The starting design is a nanobody that lies across a mostly helical face of its target, a bacterial DUF86 domain-containing protein.

Target: MNEVLFRKLERLKEEVIYLEKNKAKFLKTLQASADIKKMAERSVYLCAEITLDIADMVIAIKGLPKPSTYSDSIYKLGDYKIVPKSFARSIIYIAGLRNFLAHDYQIDTSDNLRIFLKSGLSDIKRFIGYIEKL

Starting nanobody: QVQLVESGGGMVQPGGSLRLSCAASGFDFEYSMMSWVRRAPGKGPEWVSTIMPPARYINYADSVKGRFTISRDNAKNTLYLQMNSLKPEDTALYYCAADLSRGGPHHWGQGTQVTVSS

A model of the two together, with the target as the first chain:
């Protein structure tokens, strides 16, 4: 495995562990505490960002066409059979989630953070599993 | 070339309903994050709703929650906004927005006017 890719995977695992350990606290207090919401936003943003960065890196390592968008990075993993096509489609939302959390409007992010905490972490763990088998 | 064409706006009385459509072409609509944004007279853009691909994670601004419903038809490359229980405060130019760049600005349509008045 490429050393830079390995380091990014380890960093992504650390963020997943952090979010899993804090899941109950974040779900309980996220609406009532701006500090907790900002902590959750940052960590979920990092999960999404690192996932997309890993997707781009794998595409480049395999000499495949450069993705034009964040969504295209995930789409190409499926199209070139790096991961199952159905799985790639199921996680394309990660590109949107990253951009949503980077958005500078004063938007209430709470619903998206809750959904990710409840169900999105398993998607990231599956993604890690597929990349490790390369 | 990216094109976003909004339609379905019009004049309606308070309490009425409208359904906005946004026809998309020139990009892979199925896996693009899509949003509705509105601009009231004399105000800056206000985010209304976002739907992530393929139709996971839907969010609404508090001011429209429970009244508006965003949806998408990926087979027709069309985004929708069902607007119920319309109020005069909903009067605005409504834009369809697509997030197609790596951290850059959204692509916008030309907008469709919604006017809610007695």
């Amino acid at each position: 495995m490429n050393e830079v890719l390995f380091r990014k995977l380890e960093r992504l695992k650390e963020e997943v562990i952090y979010l899993e350990k804090n899941k109950a606290k974040f779900l309980k207090t996220l609406q009532a505490s701006a500090d907790i919401k900002k902590m959750a936003e940052r960590s979920v943003y990092l999960c999404a960002e690192i996932t997309l960065d890993i997707a781009d890196m794998v595409i480049a390592i395999k000499g495949l066409p450069k993705p034009s968008t964040y969504s295209d990075s995930i789409y190409k993993l499926g199209d070139y059979k790096i991961v199952p096509k159905s799985f790639a489609r199921s996680i394309i939302y990660i590109a949107g989630l990253r951009n949503f959390l980077a958005h500078d409007y004063q938007i209430d992010t709470s619903d998206n953070l809750r959904i990710f905490l409840k169900s999105g972490l398993s998607d990231i763990k599956r993604f890690i599993g597929y990349i490790e088998k390369l | 070339q990216v094109q976003l064409v909004e339609s379905g706006g019009g004049m309606v009385q308070p309490g009425g309903s409208l359904r906005l459509s946004c026809a998309a072409s020139g990009f892979d609509f199925e896996y693009s994050m899509m949003s509705w944004v509105r601009r009231a007279p004399g105000k800056g853009p206000e985010w209304v709703s976002t739907i992530m691909p393929p139709a996971r994670y839907i969010n609404y601004a508090d001011s429209v929650k429970g009244r508006f419903t965003i949806s998408r038809d990926n087979a027709k490359n069309t985004l929708y906004l069902q607007m119920n229980s319309l109020k005069p405060e909903d009067t605005a130019l409504y834009y369809c927005a697509a997030d197609l760049s790596r951290g850059g600005p959204h692509h916008w349509g030309q907008g469709t006017q919604v006017t809610v008045s007695s």

All structures and binding effects here are computed predictions, not laboratory observations. Numbering runs sequentially along each chain and follows no antibody scheme.

The nanobody's CDR2 loop rests Met52 and Tyr57 on a hydrophobic patch around target Tyr93, Leu97 and Phe100, while Tyr31 in CDR1 covers target Tyr75 and Ile92. Salt bridges join binder Arg56 to target Asp123 and binder Arg102, in CDR3, to target Asp56. Each trial is made from and compared with the running best, initially this design.

Trial 1 combines Y31D in CDR1 with P53A in CDR2, and the calculation disfavors it. Both original residues lean on target Ile92, and the tyrosine also meets target Tyr75. The variant has no reliable pose, so lost hydrophobic cover is only an inference, and neither swap can be singled out.

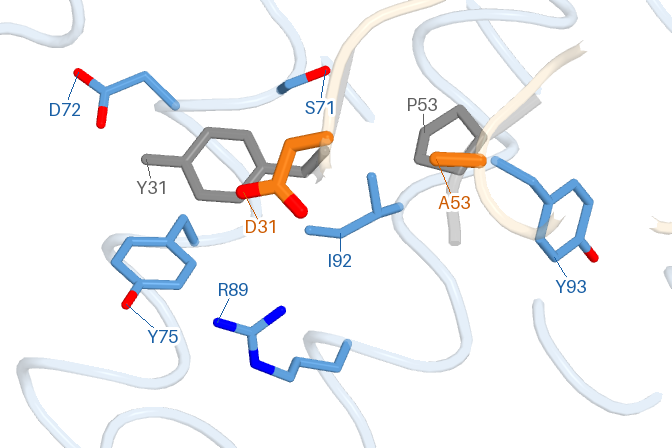
Y31D and P53A near target Tyr75 and Ile92, with old side chains gray, new ones orange and target residues blue. Throughout, dashed lines are the polar contacts of just the one model drawn; the text goes by what most predictions agree on, which may be fewer bonds.

Trial 2, P54D in CDR2 with G103T in CDR3, is disfavored. The proline only grazes target Arg89, and the glycine brushes target Tyr70, Arg98 and Asn99. These faint contacts explain little, and the variant cannot be placed with confidence. Altered loop shape is one possibility.

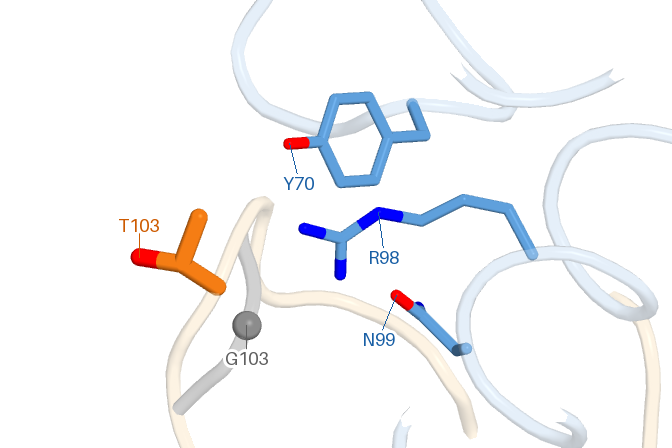
G103T beside target Tyr70, Arg98 and Asn99.

In trial 3, the calculation disfavors R56L in CDR2. The arginine lies against target Tyr93, hydrogen-bonds to target Ser119 and pairs with target Asp123. No dependable pose emerges, but leucine can supply neither polar interaction, which may explain the result.

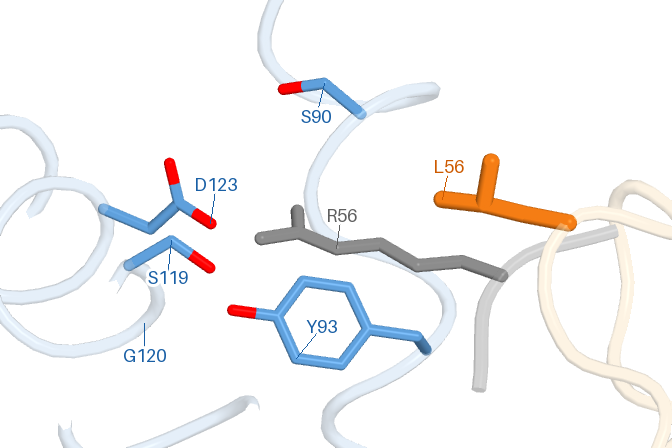
R56L near target Tyr93, Ser119 and Asp123.

Trial 4 makes the CDR2 swap P53L and is disfavored. Proline sits against target Ile92, whereas the variant's placement is uncertain. Since leucine is also hydrophobic, proline's compact shape or its restraint on the backbone may be what matters.

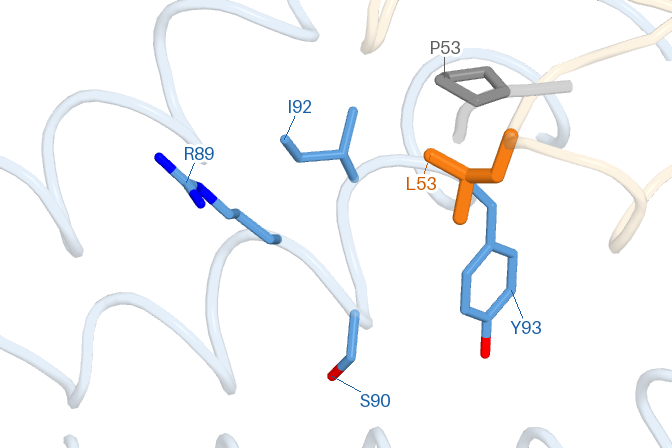
P53L laid onto the earlier pose, near target Ile92 and Tyr93.

Trial 5 pairs R56T with R102G, a combination the calculation disfavors. Besides its salt bridge, binder Arg102 contacts target Thr69, Tyr70 and Ser73. The variant gives no trustworthy pose, plausibly because target Asp56 and Asp123 both lose their positive partners.

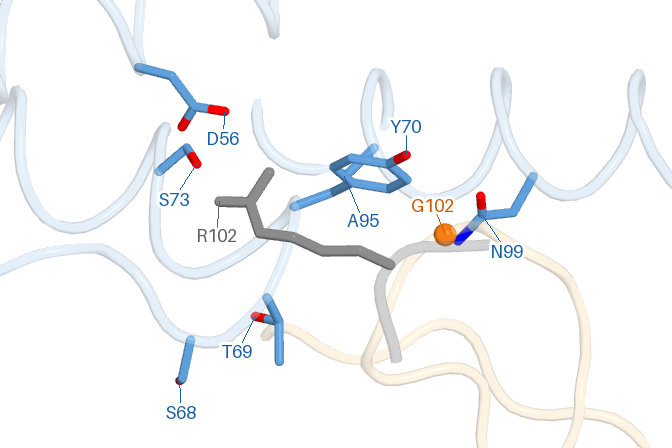
R102G laid onto the earlier pose, near target Asp56, Thr69, Tyr70 and Ser73.

Trial 6 introduces S32H in CDR1, and the calculation strongly favors it. Serine has no lasting contact, whereas histidine hydrogen-bonds to target Thr69 and packs against it and target Ser71. The larger polar ring appears to span a gap that serine cannot. Elsewhere, binder Met33 and Thr50 gain contact with target Tyr105, and binder Arg102 moves a hydrogen bond from the backbone of target Thr69 to that of Pro67. S32H is carried forward.

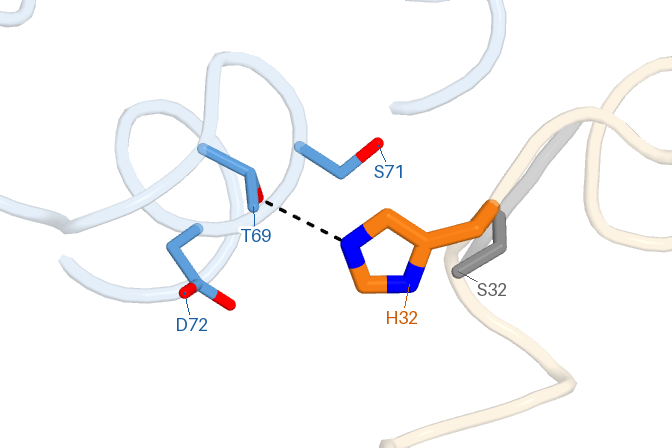
S32H beside target Thr69, Ser71 and Asp72.

Trial 7, R56L with N59H in CDR2, is strongly disfavored. Leucine merely brushes target Ile115, giving up arginine's contacts with target Ser90, Tyr93 and Asp123. Histidine stays on target Phe100 but trades a hydrogen bond to target Asn112 for one to the backbone of Asp108, adding packing nearby. Trial 3 suggests that R56L contributes, but the effect of N59H is not isolated.

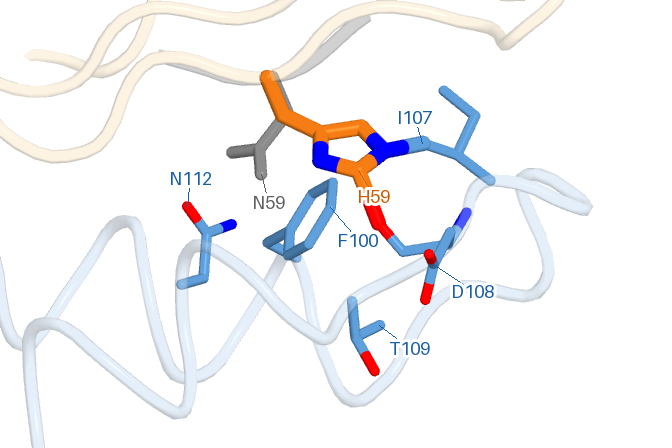
N59H among target Phe100, Ile107, Asp108 and Asn112.

The calculation disfavors trial 8, Y57W in CDR2 with H106M in CDR3. Tryptophan covers the same residues as tyrosine but loses a hydrogen bond to the backbone of target Phe116. Methionine stays against target His103 but lacks histidine's packing and hydrogen bond with target Tyr105. Hydrophobic bulk seems a poor substitute for these polar contacts.

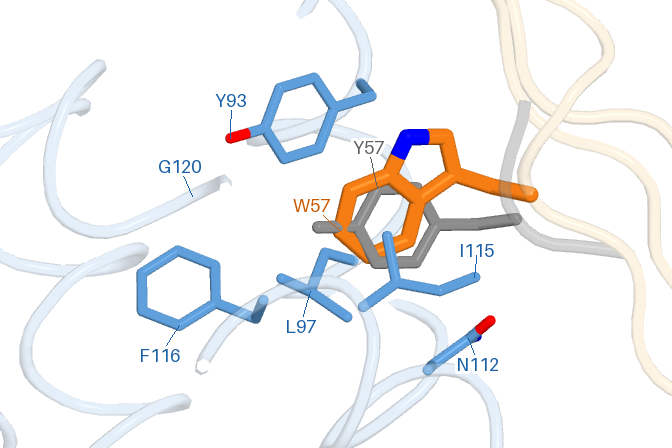
Y57W against target Tyr93, Leu97, Ile115 and Phe116.

Trial 9 places R102F and G103N in CDR3 and is strongly disfavored. Phenylalanine cannot reproduce arginine's salt bridge to target Asp56 or its hydrogen bonds, and asparagine may constrain the loop where glycine only skims the target. Without a reliable pose, both explanations are tentative.

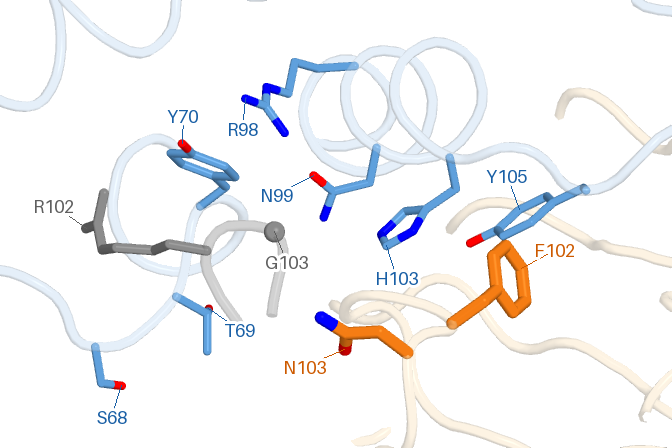
R102F and G103N laid onto the earlier pose, near target Thr69, Tyr70 and Asn99.

Trial 10, M52F in CDR2, leaves the calculation essentially unchanged. Phenylalanine keeps methionine's contacts with target Gly96, Leu97 and Phe100 and adds Tyr93. However, binder Pro53 leaves that tyrosine, and binder Met33 and Thr50 leave target Tyr105. Gains and losses may cancel, and the swap is not kept.

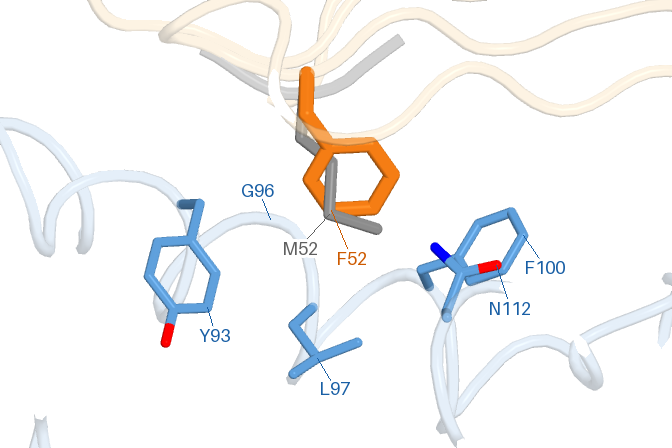
M52F against target Tyr93, Gly96, Leu97 and Phe100.

In trial 11, M52V and Y57V together are strongly disfavored. The original CDR2 side chains cover the target patch from Tyr93 to Phe116. The variant's pose is unresolved, but short, branched valines probably cannot reach across this surface.

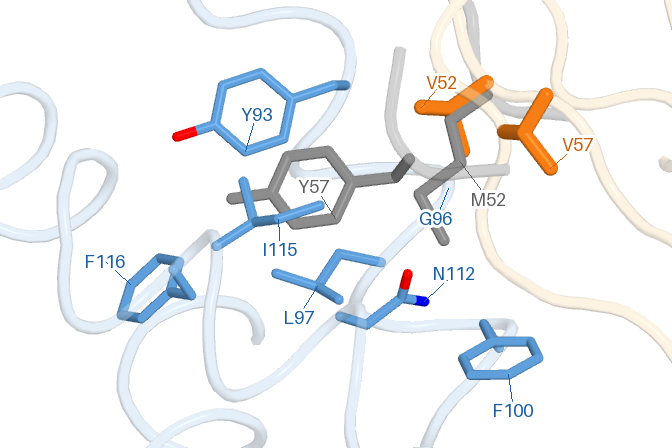
M52V and Y57V laid onto the earlier pose, near target Tyr93, Leu97 and Phe100.

Trial 12 makes the CDR1 swap Y31N, which the calculation disfavors. Asparagine retains the backbone hydrogen bond to target Ser71 and contact with Ile92, but no longer reaches target Tyr75. This suggests that aromatic packing matters here, consistent with trial 1.

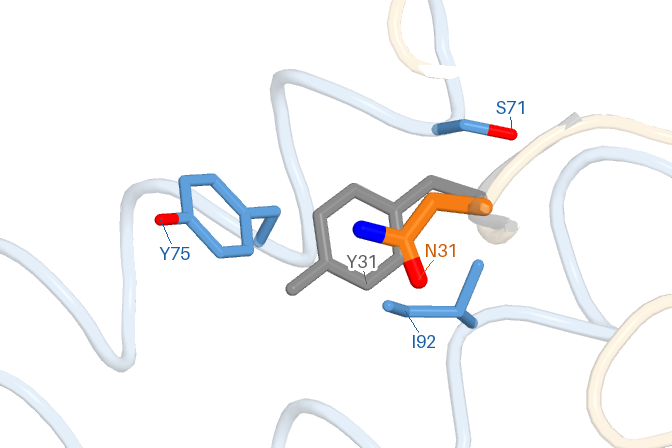
Y31N beside target Ser71, Tyr75 and Ile92.

Trial 13, M52F with R56K, is neither favored nor disfavored, and the running best stands. Phenylalanine again reaches target Tyr93, while lysine sits only loosely near target Asp123. The salt bridge thus appears dispensable in this setting. Lysine preserves the positive charge, which may be why it is tolerated where leucine is not.

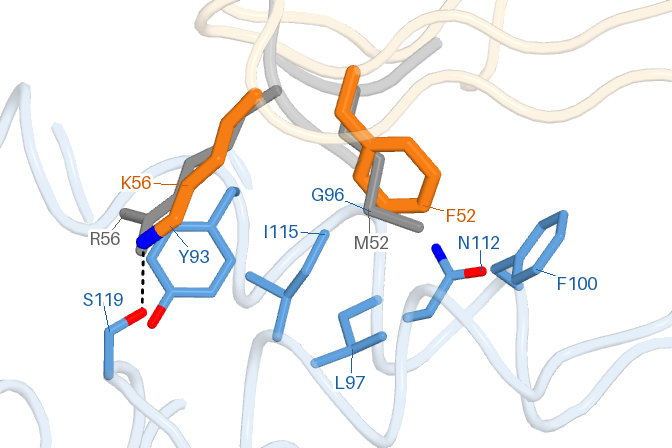
M52F and R56K near target Tyr93, Phe100 and Ser119.

Trial 14 combines the reversion H32S with R102F, and the calculation strongly disfavors it. Serine gives up histidine's hold on target Thr69 and Ser71. Phenylalanine settles on target Ala95 and Asn99, abandoning arginine's polar network around target Asp56. The reversion alone undoes a large gain, so the cost of R102F cannot be separated out.

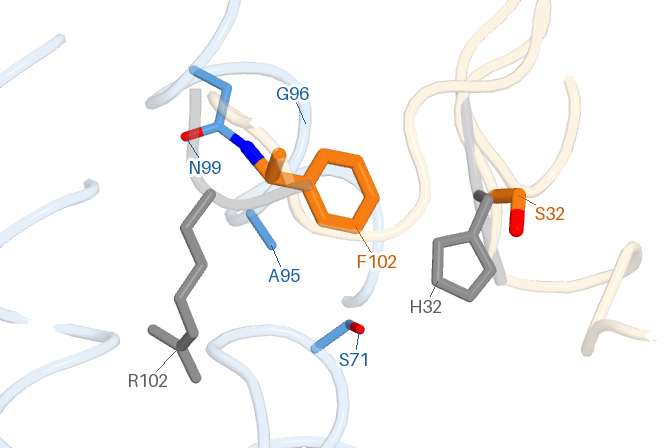
H32S and R102F near target Ser71, Ala95 and Asn99, with the old binder laid onto the new pose.

Trial 15 joins M52F and P54Y in CDR2 and is favored by the calculation. Phenylalanine adds target Tyr93 to its contacts, and tyrosine lies against target Arg89 and Ile92, where proline had no stable contact. An aromatic ring suits both isoleucine and the hydrocarbon stem of arginine. Binder Trp47 also gains contact with target Phe100, and binder Arg56 a hydrogen bond to target Tyr93. Since M52F alone was neutral, P54Y appears necessary for the gain. Both swaps enter the running best.

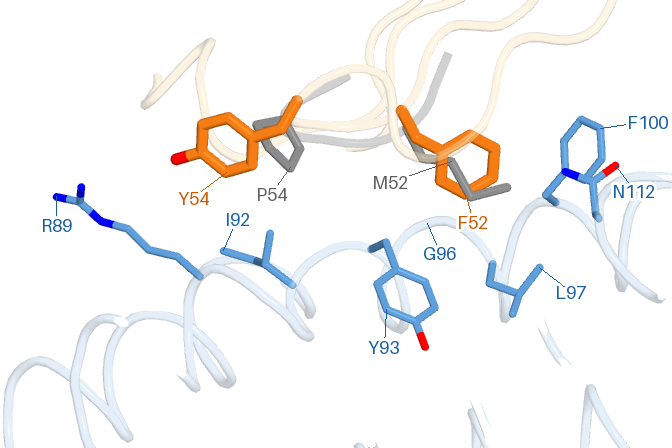
M52F and P54Y against target Arg89, Ile92, Tyr93 and Phe100.

The calculation is indifferent to trial 16, S101K in CDR3. Serine's backbone hydrogen-bonds to target Asn99, which lysine only grazes. Binder Arg102 also loses contact with the like-charged target Lys66, perhaps offsetting the lost bond. The swap is not kept.

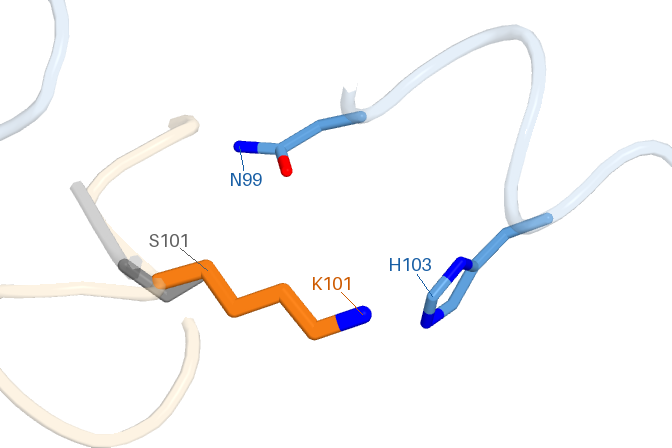
S101K near target Asn99 and His103.

Trial 17, the reversion F52M, is strongly disfavored. Methionine still covers target Gly96, Leu97 and Phe100 but misses Tyr93. Binder Met33 and Trp47 lose target Phe100, and binder Arg56 loses its hydrogen bond to target Tyr93. Phenylalanine made little difference with binder Pro54 yet matters greatly with Tyr54, suggesting that the two aromatic residues cooperate in seating the loop.

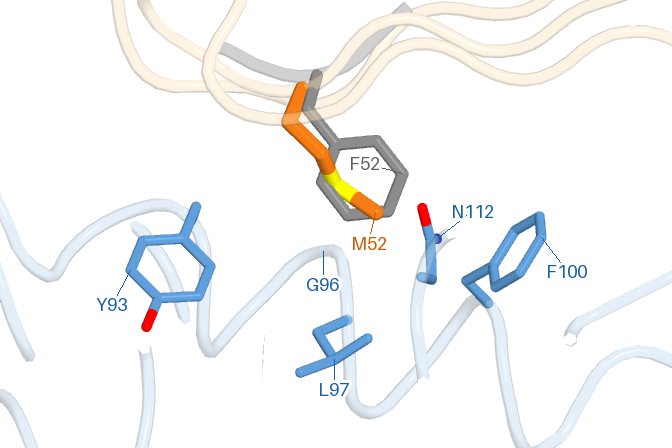
F52M against target Tyr93, Gly96, Leu97 and Phe100.

The overall best is the design from trial 15, carrying S32H, M52F and P54Y. The calculation strongly favors it over the start and models its interface with confidence.

Final nanobody: QVQLVESGGGMVQPGGSLRLSCAASGFDFEYHMMSWVRRAPGKGPEWVSTIFPYARYINYADSVKGRFTISRDNAKNTLYLQMNSLKPEDTALYYCAADLSRGGPHHWGQGTQVTVSS

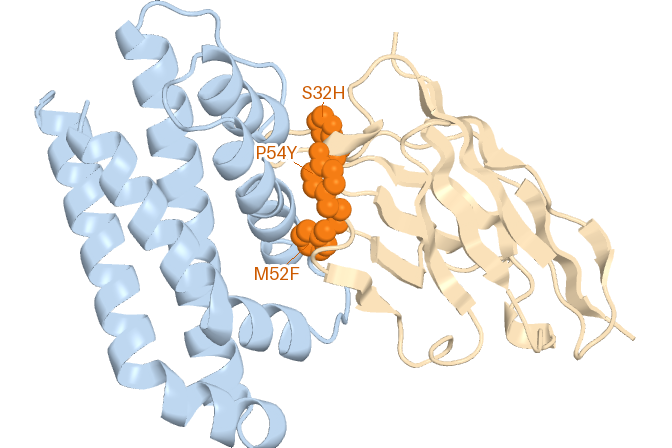
The final complex, with the target pale blue, the binder pale orange and the side chains changed by S32H, M52F and P54Y as orange spheres.

Against this target, the predictions favor broad aromatic cover from CDR2: binder Phe52 and Tyr54 together, with Tyr57 alongside, over target Arg89, Ile92, Tyr93, Leu97 and Phe100. In CDR1 they favor an aromatic Tyr31 against target Tyr75 and a hydrogen-bonding His32 that reaches target Thr69. They also favor keeping binder Pro53 and the positive residues facing the target's aspartates, with arginine at binder position 102 and arginine or perhaps lysine at 56. The changes to avoid are shrinking the hydrophobic side chains, removing those positive charges and trading hydrogen bonds for bulk alone.